The target is a nucleotide-diphospho-sugar transferase from Bacteroidota.

Target sequence: MVETTTINNTTTASAETIVMMVSIGNRVHLSNFTYPRLAAWAASHGYSCMLVKKKIITDDRAPHFNKLIAHRLAPGFKRYIIIDDDLMLKAGSPPLPDFDESKVGLCEDPVQSNTPAPHVKWTANTGFIAAYHHSLHLLEQAYQNGEYPYNCWDDSGKGIWGPHDQAALNNILFQKNLVHQLDSRWNYQLVVDYYTNRGKGWYKWTQSRFYRLGFYISLFLPFSKNKKLLKQSYGLHMTMGLYPKFFSLIFK

Starting nanobody (VHH), numbered sequentially along the chain: EVQLVESGGGLVQAGGSLRLSCAASGFTGPILLMDWYRQAPGKQRVVVASILISGSTTYSNSVKGRFTISRDNAKNTVYLQMNSLKPEDTAVYYCAAVSVNRGTYETEEYWGQGTQVTVSS

Folding the sequences together gives this model.
């Protein structure tokens, strides 16, 4: 008999929430900086916490789909928070507010310029997924459906920004009107916002060392928008090769 | 000390059946999932079946419908019932387990030594 209570080292009300970081493969360069903060945040609110380092998938699909079934490793919780290993959370962040338990909570993705399927009203980012026991079937259905081919990549109309799990989950949640929009502070892609504000063709500028340096410099300028947004965020999603060691020092 | 001990391998004729067992001992934390992998001669080790703590099972397409994974929690043992065996099922079969470390709450992976299954035509 396997007991889940060894991972439920929490108080009564908050003991029903588990936070799971999915970090499959050789990704310690990220999880060494992001998981300790997540664990500290979880402990401060009585949440259980788990770092998932081993794949669950048995077929050849993209490894991103492990996030949709990670909850299978921790049956019996009321609420599940599933987080990418490149999302750095402030340990002092507030508890996650409750919402409609029939829905899945996601933050808005900054890449909205691509027009996916007509039923997807705003592209949601799966770097931070909040679900309840009652809504886990939506994650399972997205997993069973597999890849959904719609375009969220960039202004060029090529590719899917956040393919695999994100496309599959967006499709199902918007089809059923079961997405709950979380405050963007929980999963803020500041560097992507920086580039997308450059308008059509923004993807081309992601290769420019000049614009990348400008992003980092802006974090030190007094009264800069980027510095203010960084300070206000709970979770910094470090996409596009951001340096975890650097942000571990300035994102407190 | 964590140990995974496989048994039940052997030689069987095509169309036959075998039941593999994997006895787990020495784990200090819960076992989150147990897998059967196989490695055919000259090929990479691949997963064939998985059973999770939730009770959920999954199978590779090559064994779906023929193999059944099950778990006896009282004995801390996982089984692989292999029916309708084919010569291409010939491989070394490995048991693997993923548990959670009590102190860090990180998953850790453990492997058995493997057991040979040979399916003759």
């Amino acid at each position: 008999m396997v007991e889940t209570t060894t991972i439920n080292n929490t108080t009564t009300a908050s003991a029903e929430t588990i936070v799971m970081m999915v970090s499959i493969g050789n990704r310690v360069h990220l999880s060494n900086f992001t998981y300790p903060r997540l664990a500290a945040w979880a402990a401060s609110h009585g949440y259980s916490c788990m770092l998932v380092k081993k794949k669950i998938i048995t077929d050849d699909r993209a490894p991103h789909f492990n996030k949709l079934i990670a909850h299978r490793l921790a049956p019996g919780f009321k609420r599940y928070i599933i987080i990418d290993d490149d999302l750095m959370l402030k340990a002092g962040s507030p508890p996650l507010p409750d919402f409609d338990e029939s829905k899945v909570g996601l933050c808005e993705d900054p890449v909205q310029s691509n027009t996916p399927a007509p039923h997807v009203k705003w592209t949601a980012n799966t770097g931070f997924i909040a679900a309840y026991h009652h809504s886990l079937h939506l994650l399972e259905q997205a997993y069973q459906n597999g890849e959904y081919p719609y375009n969220c990549w960039d202004d060029s109309g090529k590719g899917i920004w956040g393919p695999h799990d994100q496309a599959a989950l967006n499709n199902i949640l918007f089809q059923k009107n079961l997405v709950h929009q979380l405050d963007s502070r929980w999963n803020y892609q500041l560097v992507v916002d920086y580039y997308t504000n450059r308008g059509k063709g923004w993807y081309k500028w992601t290769q420019s060392r000049f614009y990348r340096l400008g992003f980092y410099i802006s974090l030190f300028l007094p009264f800069s928008k980027n510095k203010k947004l960084l300070k206000q965020s709970y979770g910094l999603h470090m996409t596009m090769g951001l340096y975890p060691k650097f942000f571990s020092l300035i994102f407190k | 000390e964590v140990q995974l001990v496989e048994s039940g391998g052997g030689l069987v004729q095509a169309g036959g059946s075998l039941r593999l067992s994997c006895a787990a001992s020495g784990f200090t934390g819960p076992i989150l999932l147990m897998d059967w992998y196989r490695q055919a001669p000259g090929k990479q080790r691949v997963v064939v079946a998985s059973i999770l703590i939730s009770g959920s099972t999954t199978y590779s397409n090559s064994v779906k419908g023929r193999f059944t994974i099950s778990r006896d929690n009282a004995k801390n043992t996982v089984y692989l019932q292999m029916n309708s065996l084919k010569p291409e099922d010939t491989a070394v079969y490995y048991c693997a387990a993923v548990s959670v470390n009590r102190g860090t709450y990180e998953t850790e992976e453990y492997w058995g030594q493997g057991t040979q299954v040979t399916v003759s035509s």

All structures and binding outcomes here are computed predictions, not measurements.

## Step 1: Tyr105→Gly

Tyr105, in the binder's CDR3, makes a backbone hydrogen bond to target Tyr35 and pairs with the backbone of Leu51 on a target strand. With Tyr105→Gly in place, the target is predicted to be engaged far better than by the starting design. This variant becomes the reference, the design on which further substitutions are made and judged.

Gly105 keeps the Leu51 bond and loses the one to Tyr35, so its contacts alone do not explain the gain. Glycine has no side chain and tolerates unusual backbone angles, which may let CDR3 lie against the strand with less crowding or strain.

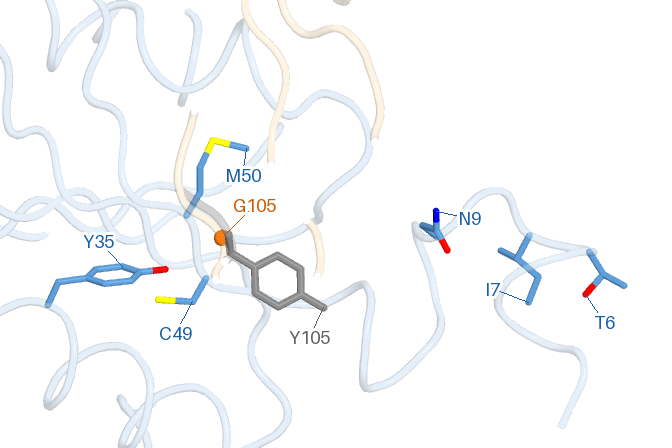
Tyr105→Gly near target Tyr35, Cys49 and Met50, with the old side chain in gray, the new residue in orange and target residues in blue. Each close-up shows one of several predicted models, with close polar atoms joined by dashes; some don't hold up in repeat predictions, and the text doesn't count them.

## Step 2: Leu32→Gly

Leu32 in CDR1 rests against target Met50 and Leu73. The substitution under evaluation is Leu32→Gly, and the result is predicted to be a far looser binder than the reference. Leu32 stays.

The variant has no reliably modelled binding position. Leucine probably fills a hydrophobic space between the strand carrying Met50 and the helix carrying Leu73, which glycine would leave empty.

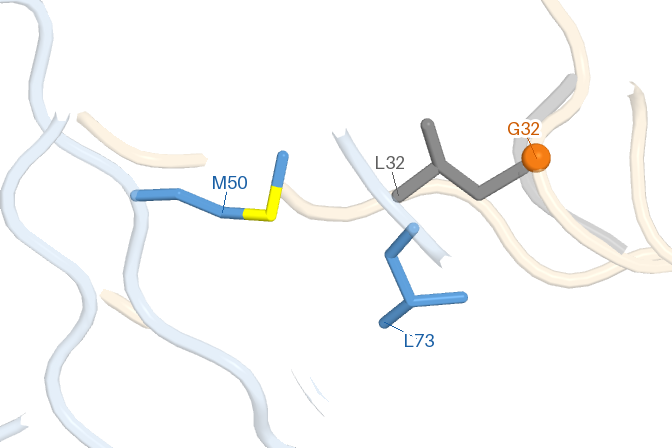
Leu32→Gly laid onto the reference pose, with target Met50 and Leu73.

## Step 3: Leu32→Tyr and Ser56→Lys

Binder Leu32 contacts target Met50 and Leu73, while Ser56 in CDR2 only grazes target Arg72. The mutant carrying Leu32→Tyr and Ser56→Lys is expected to bind far less avidly than the reference, and neither substitution is kept.

The complex is too uncertain for new contacts to be read. Tyrosine may be too bulky or polar for the leucine's place, and lysine would bring a positive charge near Arg72. Either or both could be responsible.

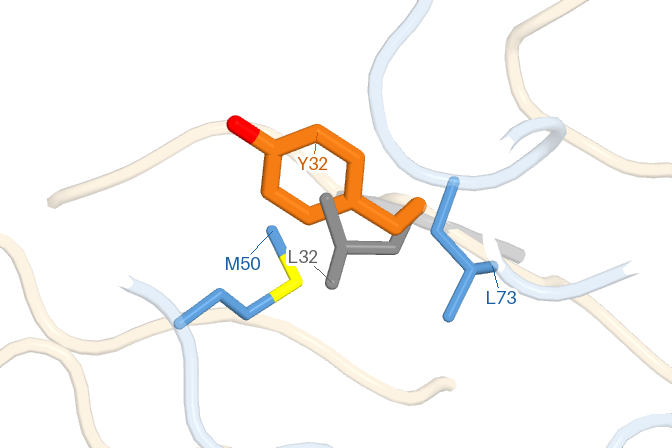
Leu32→Tyr superimposed on the reference pose, beside target Met50 and Leu73.

## Step 4: Leu32→Phe

Here an aromatic ring replaces the binder leucine that meets target Met50 and Leu73. With Leu32→Phe alone, predicted engagement of the target is far worse than for the reference, which is retained.

No dependable binding geometry emerges. Since both removing the side chain and enlarging it are costly, hydrophobicity alone seems insufficient, and the site probably selects for size and shape.

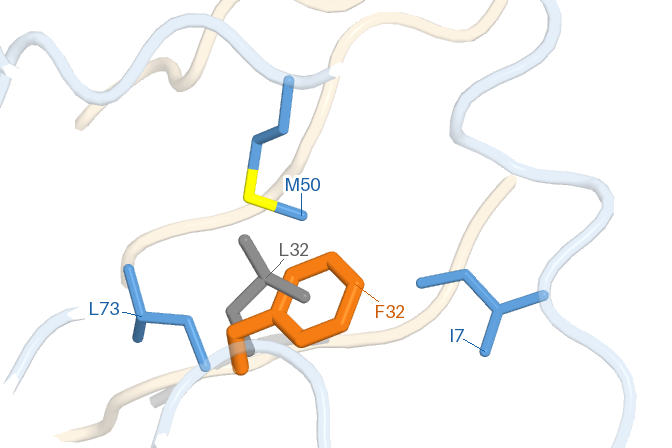
Leu32→Phe with target Ile7, Met50 and Leu73.

## Step 5: Glu109→Asp

Glu109 in CDR3 lies against target Lys54 and forms a salt bridge with it. This step evaluates Glu109→Asp, and the resulting binder is predicted to be about as tight as the reference. Glu109 is retained.

Aspartate keeps the charge but is one carbon shorter, and it makes only marginal contact with Lys54. Losing the salt bridge at no evident cost suggests that it contributes little, as is common for ion pairs that compete with water.

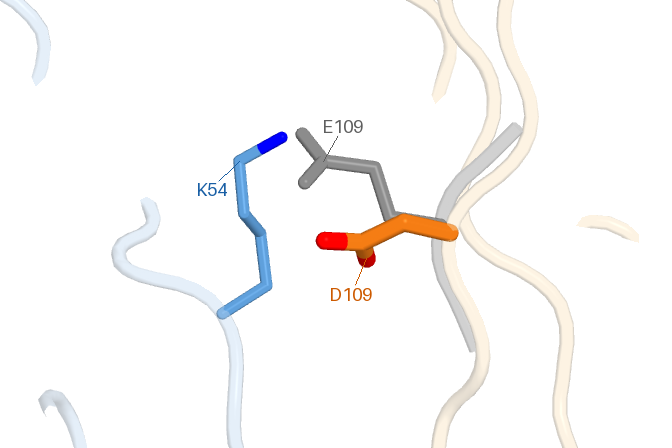
Glu109→Asp beside target Lys54.

## Step 6: Val98→Asp

Val98 in CDR3 also sits against target Lys54. By prediction, the Val98→Asp mutant should bind less avidly than the reference, so valine stays.

Asp98 maintains the contact with Lys54 and adds a salt bridge. Elsewhere, binder Leu32 loses its contact with target Leu73, and binder Thr58 gains one with target Ile57 while giving up its hydrogen bond to target Thr58. The new ion pair may not repay those losses and the cost of stripping water from a carboxylate.

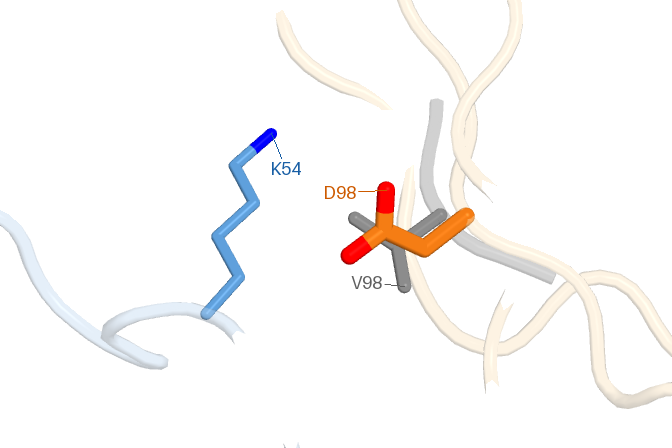
Val98→Asp beside target Lys54.

## Step 7: Asp35→Ser and Gly105→Arg

Asp35 in CDR1 just brushes target Lys54, and binder Gly105 pairs with the backbone of target Leu51. With Asp35→Ser and Gly105→Arg in place, the target is predicted to be engaged far worse than by the reference. Both are dropped.

Ser35 has no persistent target contact, while Arg105 preserves the backbone pairing. Binder Tyr59 gains a backbone hydrogen bond to target Thr58, but binder Thr107 loses a hydrogen bond to the Leu51 backbone. A large side chain at 105 may disturb the fit along the strand, although the loss of an acid near Lys54 could also matter.

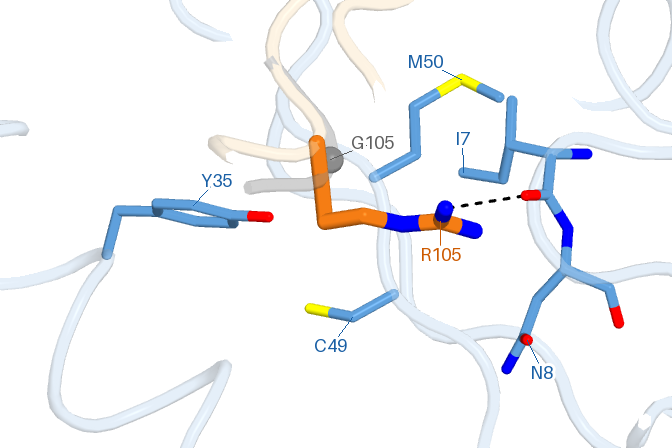
Gly105→Arg among target Ile7, Asn8, Tyr35, Cys49 and Met50.

## Step 8: Leu32→Phe and Val98→Ile

Binder Leu32 touches target Met50 and Leu73, and binder Val98 touches target Lys54. Leu32→Phe and Val98→Ile are evaluated together, giving a binder computed to be far looser than the reference. Neither is carried forward.

The binder's placement is uncertain. Phe32 alone causes a large loss in step 4 and could account for this one. Ile98 does not rescue it, but its own effect is unknown.

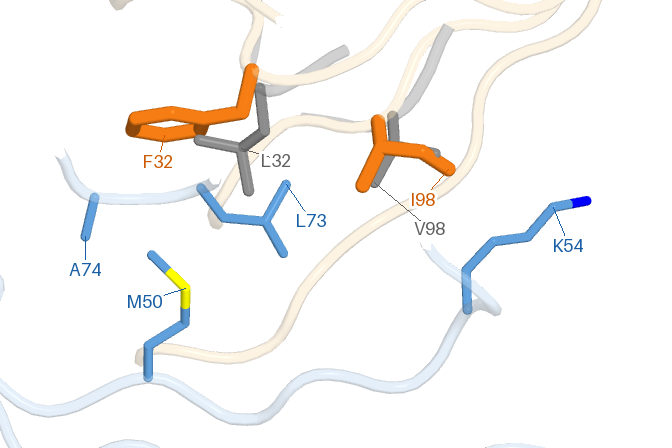
Leu32→Phe and Val98→Ile with target Met50, Lys54, Leu73 and Ala74.

## Step 9: Val100→Gln and Gly105→Trp

In the reference's CDR3, Val100 leans on target Met50 and Gly105 bonds to the backbone of target Leu51. The mutant with Val100→Gln and Gly105→Trp is expected to bind far less avidly than the reference, and is set aside.

There is no trustworthy arrangement of the complex to inspect. Tryptophan would plausibly crowd a position where glycine outperforms tyrosine, and glutamine puts a polar amide at a hydrophobic contact. The two effects cannot be separated.

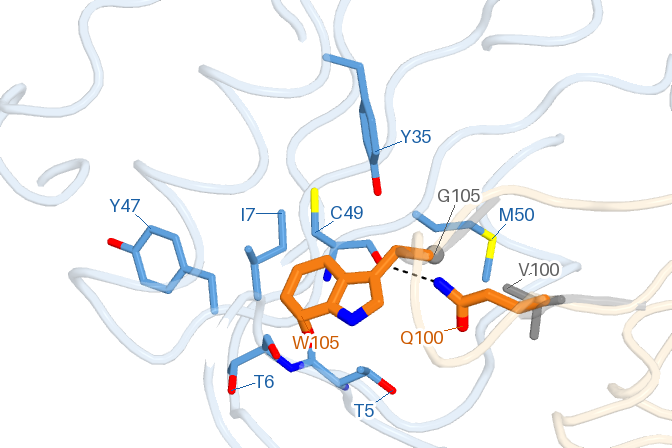
Val100→Gln and Gly105→Trp with target residues including Ile7, Tyr35, Cys49 and Met50.

## Step 10: Thr57→Ile

Thr57 in CDR2 makes no sustained contact with the target. With Thr57→Ile in place, the target is predicted to be engaged better than by the reference. The variant, carrying Gly105 and Ile57, becomes the new reference.

Binder Ile57 has no steady partner on the target either, so contacts do not explain the improvement. Isoleucine retains threonine's branching but is more hydrophobic, and it might help support the shape of CDR2.

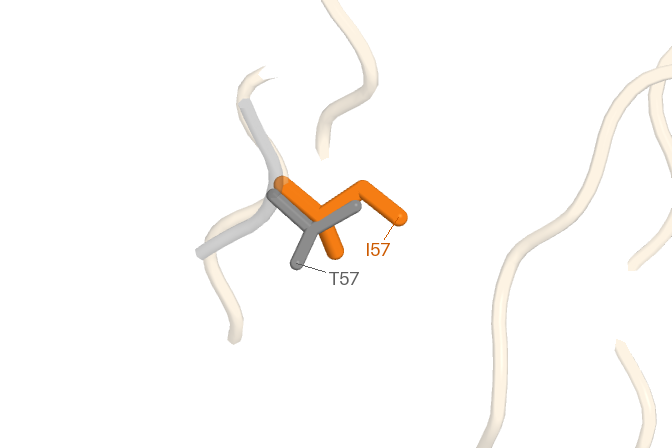
Thr57→Ile in the binder, with no target residue near enough to be drawn.

## Step 11: Ser54→Thr and Thr107→Tyr

Ser54 in CDR2 sits against target Arg72 and Pro75 and hydrogen-bonds to the Arg72 backbone. Thr107 in CDR3 contacts target Met50, pairs its backbone with target Leu51, and makes further hydrogen bonds to the backbone of Leu51 and Lys53. Under evaluation are Ser54→Thr and Thr107→Tyr, which yield a far looser predicted binder than the reference. Both original residues stay.

The variant cannot be positioned with confidence. Tyrosine is unlikely to reproduce the bonds of threonine's short hydroxyl side chain, and an extra methyl at 54 could crowd a close contact. Neither substitution can be singled out.

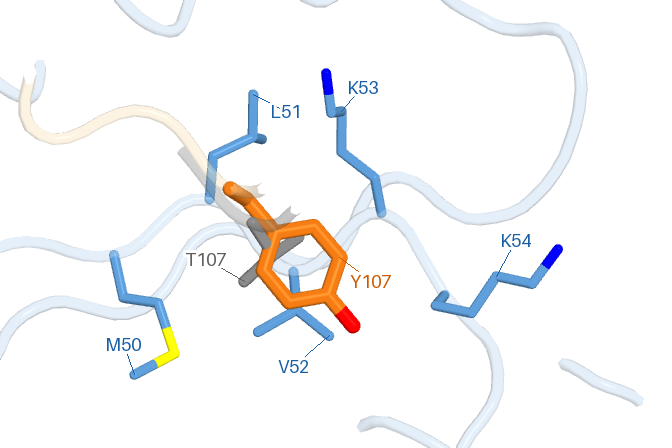
Thr107→Tyr laid onto the reference pose, alongside target Met50 through Lys54.

## Step 12: Arg102→Ala and Glu106→Tyr

In CDR3, Arg102 lightly touches target Thr6 and Ile7, while Glu106 rests on target Leu51 and forms a salt bridge with target Lys53. The mutant combining Arg102→Ala and Glu106→Tyr is predicted to bind far less avidly than the reference, and is not kept.

No well-defined complex results. Tyrosine removes the charge that pairs with Lys53 and adds bulk beside the strand, a plausible cause, but losing Arg102 may also contribute.

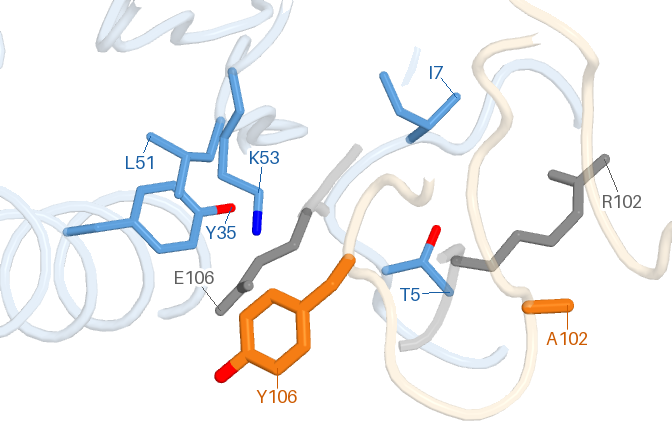
Arg102→Ala and Glu106→Tyr overlaid on the reference pose, with target Thr5, Ile7, Tyr35, Leu51 and Lys53.

## Step 13: Thr104→Ser

Thr104 in CDR3 hydrogen-bonds through its backbone to target Tyr35. With Thr104→Ser in place, modelled engagement of the target is about as good as for the reference. Thr104 remains.

Ser104 makes the same bond. Because the interaction uses the main chain, threonine's methyl group appears dispensable.

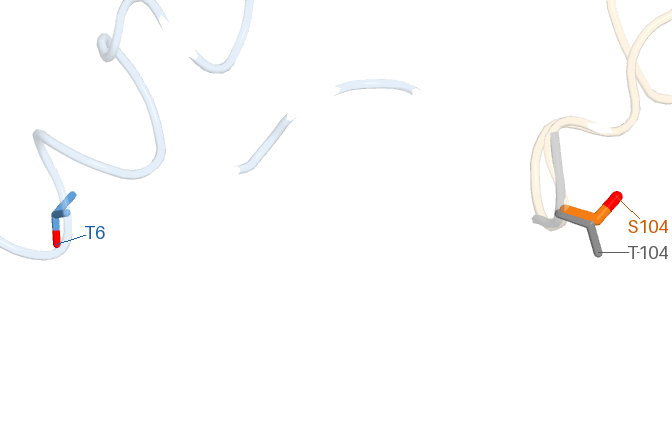
Thr104→Ser near target Thr6.

## Step 14: Val98→Asp on the Ile57 reference

Binder Val98 still lies against target Lys54 in the reference that carries Ile57. Val98→Asp is evaluated in this background, and the resulting binder is predicted to be looser than the reference. Valine is retained.

Asp98 again contacts Lys54 and forms a salt bridge with it. The binder shifts, its Asp35 also pairs with Lys54, and its Thr58 gains contact with target Ile57. This time the contacts lost in step 6 are not lost, which points toward the cost of placing a charge at position 98 as the shared cause. More salt bridges need not make a better interface.

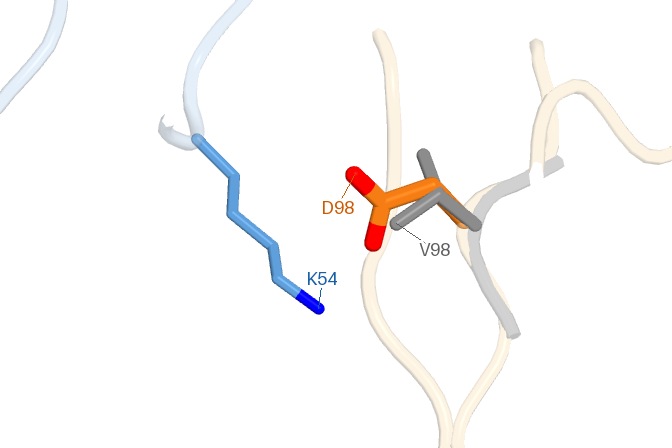
Val98→Asp with target Lys54.

## Step 15: Leu32→Ile and Gly105→Ala

Binder Leu32 spans target Met50 and Leu73, and binder Gly105 pairs with the backbone of target Leu51. By prediction, the mutant with Leu32→Ile and Gly105→Ala should bind far less avidly than the reference. Neither substitution is adopted.

Both new residues keep those contacts, while the binder moves and its Leu33 reaches target Leu73. The contacts therefore do not explain the large loss. Altered branching at 32, an added methyl at 105, or both may strain a close fit.

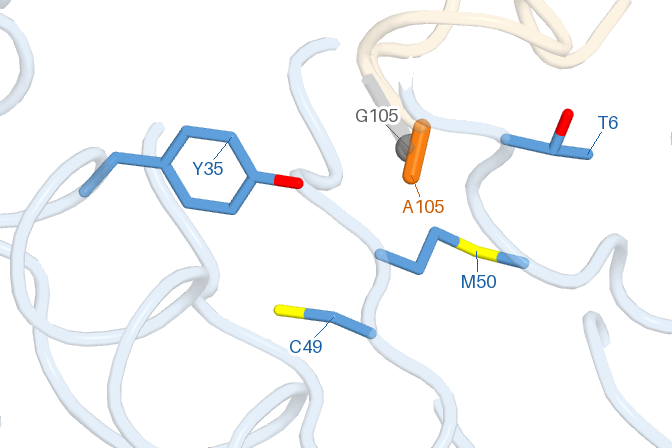
Gly105→Ala near target Thr6, Tyr35, Cys49 and Met50.

## Step 16: Leu52→Phe and Thr58→Ser

In CDR2, Leu52 lies against target Arg72 and Leu73, and the binder's Thr58 hydrogen-bonds to the target's Thr58. With Leu52→Phe and Thr58→Ser in place, the target is predicted to be engaged better than by the reference. Both substitutions are carried forward.

Phe52 keeps the leucine's contacts and also reaches target Ile56. Ser58 rests against target Thr58 and hydrogen-bonds to target Arg72. The binder shifts, bringing its Leu33 onto target Ile56 and its Ser56 onto target Arg72, and its Tyr59 gains a backbone hydrogen bond to target Thr58. The larger ring may fill the space between the target's helix and loop while the smaller serine permits closer seating, but the gain can be credited only to the pair.

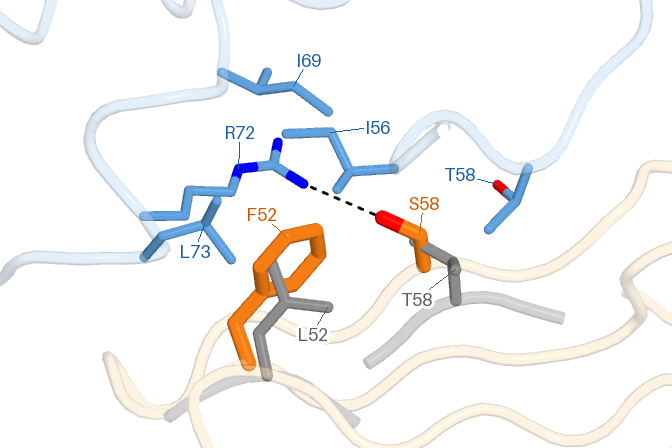
Leu52→Phe and Thr58→Ser with target Ile56, Thr58, Ile69, Arg72 and Leu73.

## The final design

The best design of the series carries Leu52→Phe, Thr57→Ile, Thr58→Ser and Tyr105→Gly. It is predicted to bind far better than the starting nanobody, and its interface is modelled with confidence.

Final sequence: EVQLVESGGGLVQAGGSLRLSCAASGFTGPILLMDWYRQAPGKQRVVVASIFISGSISYSNSVKGRFTISRDNAKNTVYLQMNSLKPEDTAVYYCAAVSVNRGTGETEEYWGQGTQVTVSS

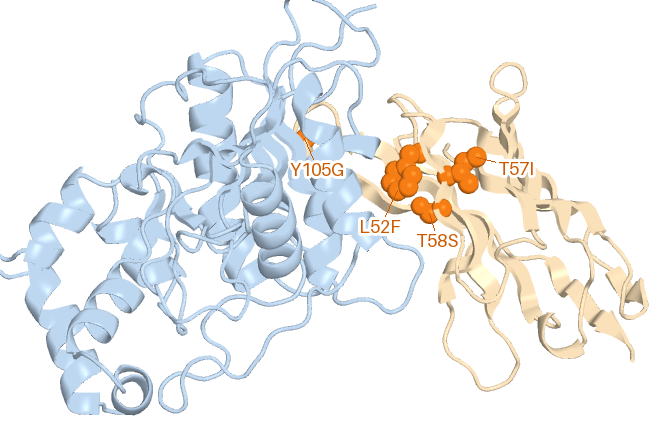
The whole final complex, with the target in pale blue, the binder in pale orange and side chains that differ from the start as orange spheres.

## What this target wants from a binder

The predictions favor a CDR3 that runs closely along the target strand, with binder Gly105 and Thr107 pairing with the backbone of target Leu51. Glycine at 105 gives the only large gain, and every variant that restores a side chain there fares far worse, though each carries a second substitution. Binder Glu106, which pairs with target Lys53, and Arg102, which reaches target Glu3 in the final design, are worth keeping along with Thr107, although none is tested alone.

At the hydrophobic patch of target Met50 and Leu73, the predictions favor leucine at binder position 32. Glycine and phenylalanine are each strongly disfavored, and tyrosine and isoleucine appear only in pairs that fare far worse.

Around target Ile56, Thr58, Arg72 and Leu73, they favor a CDR2 that combines aromatic Phe52 with small, polar Ser58, and that retains Ser54 against the Arg72 backbone. Isoleucine is preferred to threonine at binder position 57, apparently for an indirect reason.

Extra charge pairing with target Lys54 goes unrewarded. Hydrophobic valine is favored over aspartate at binder position 98 in both backgrounds, while Glu109→Asp gives up a salt bridge with little predicted effect. Thr104→Ser is similarly tolerated. The changes the predictions most clearly argue against are resizing Leu32, adding bulk at 105 and putting aspartate at 98.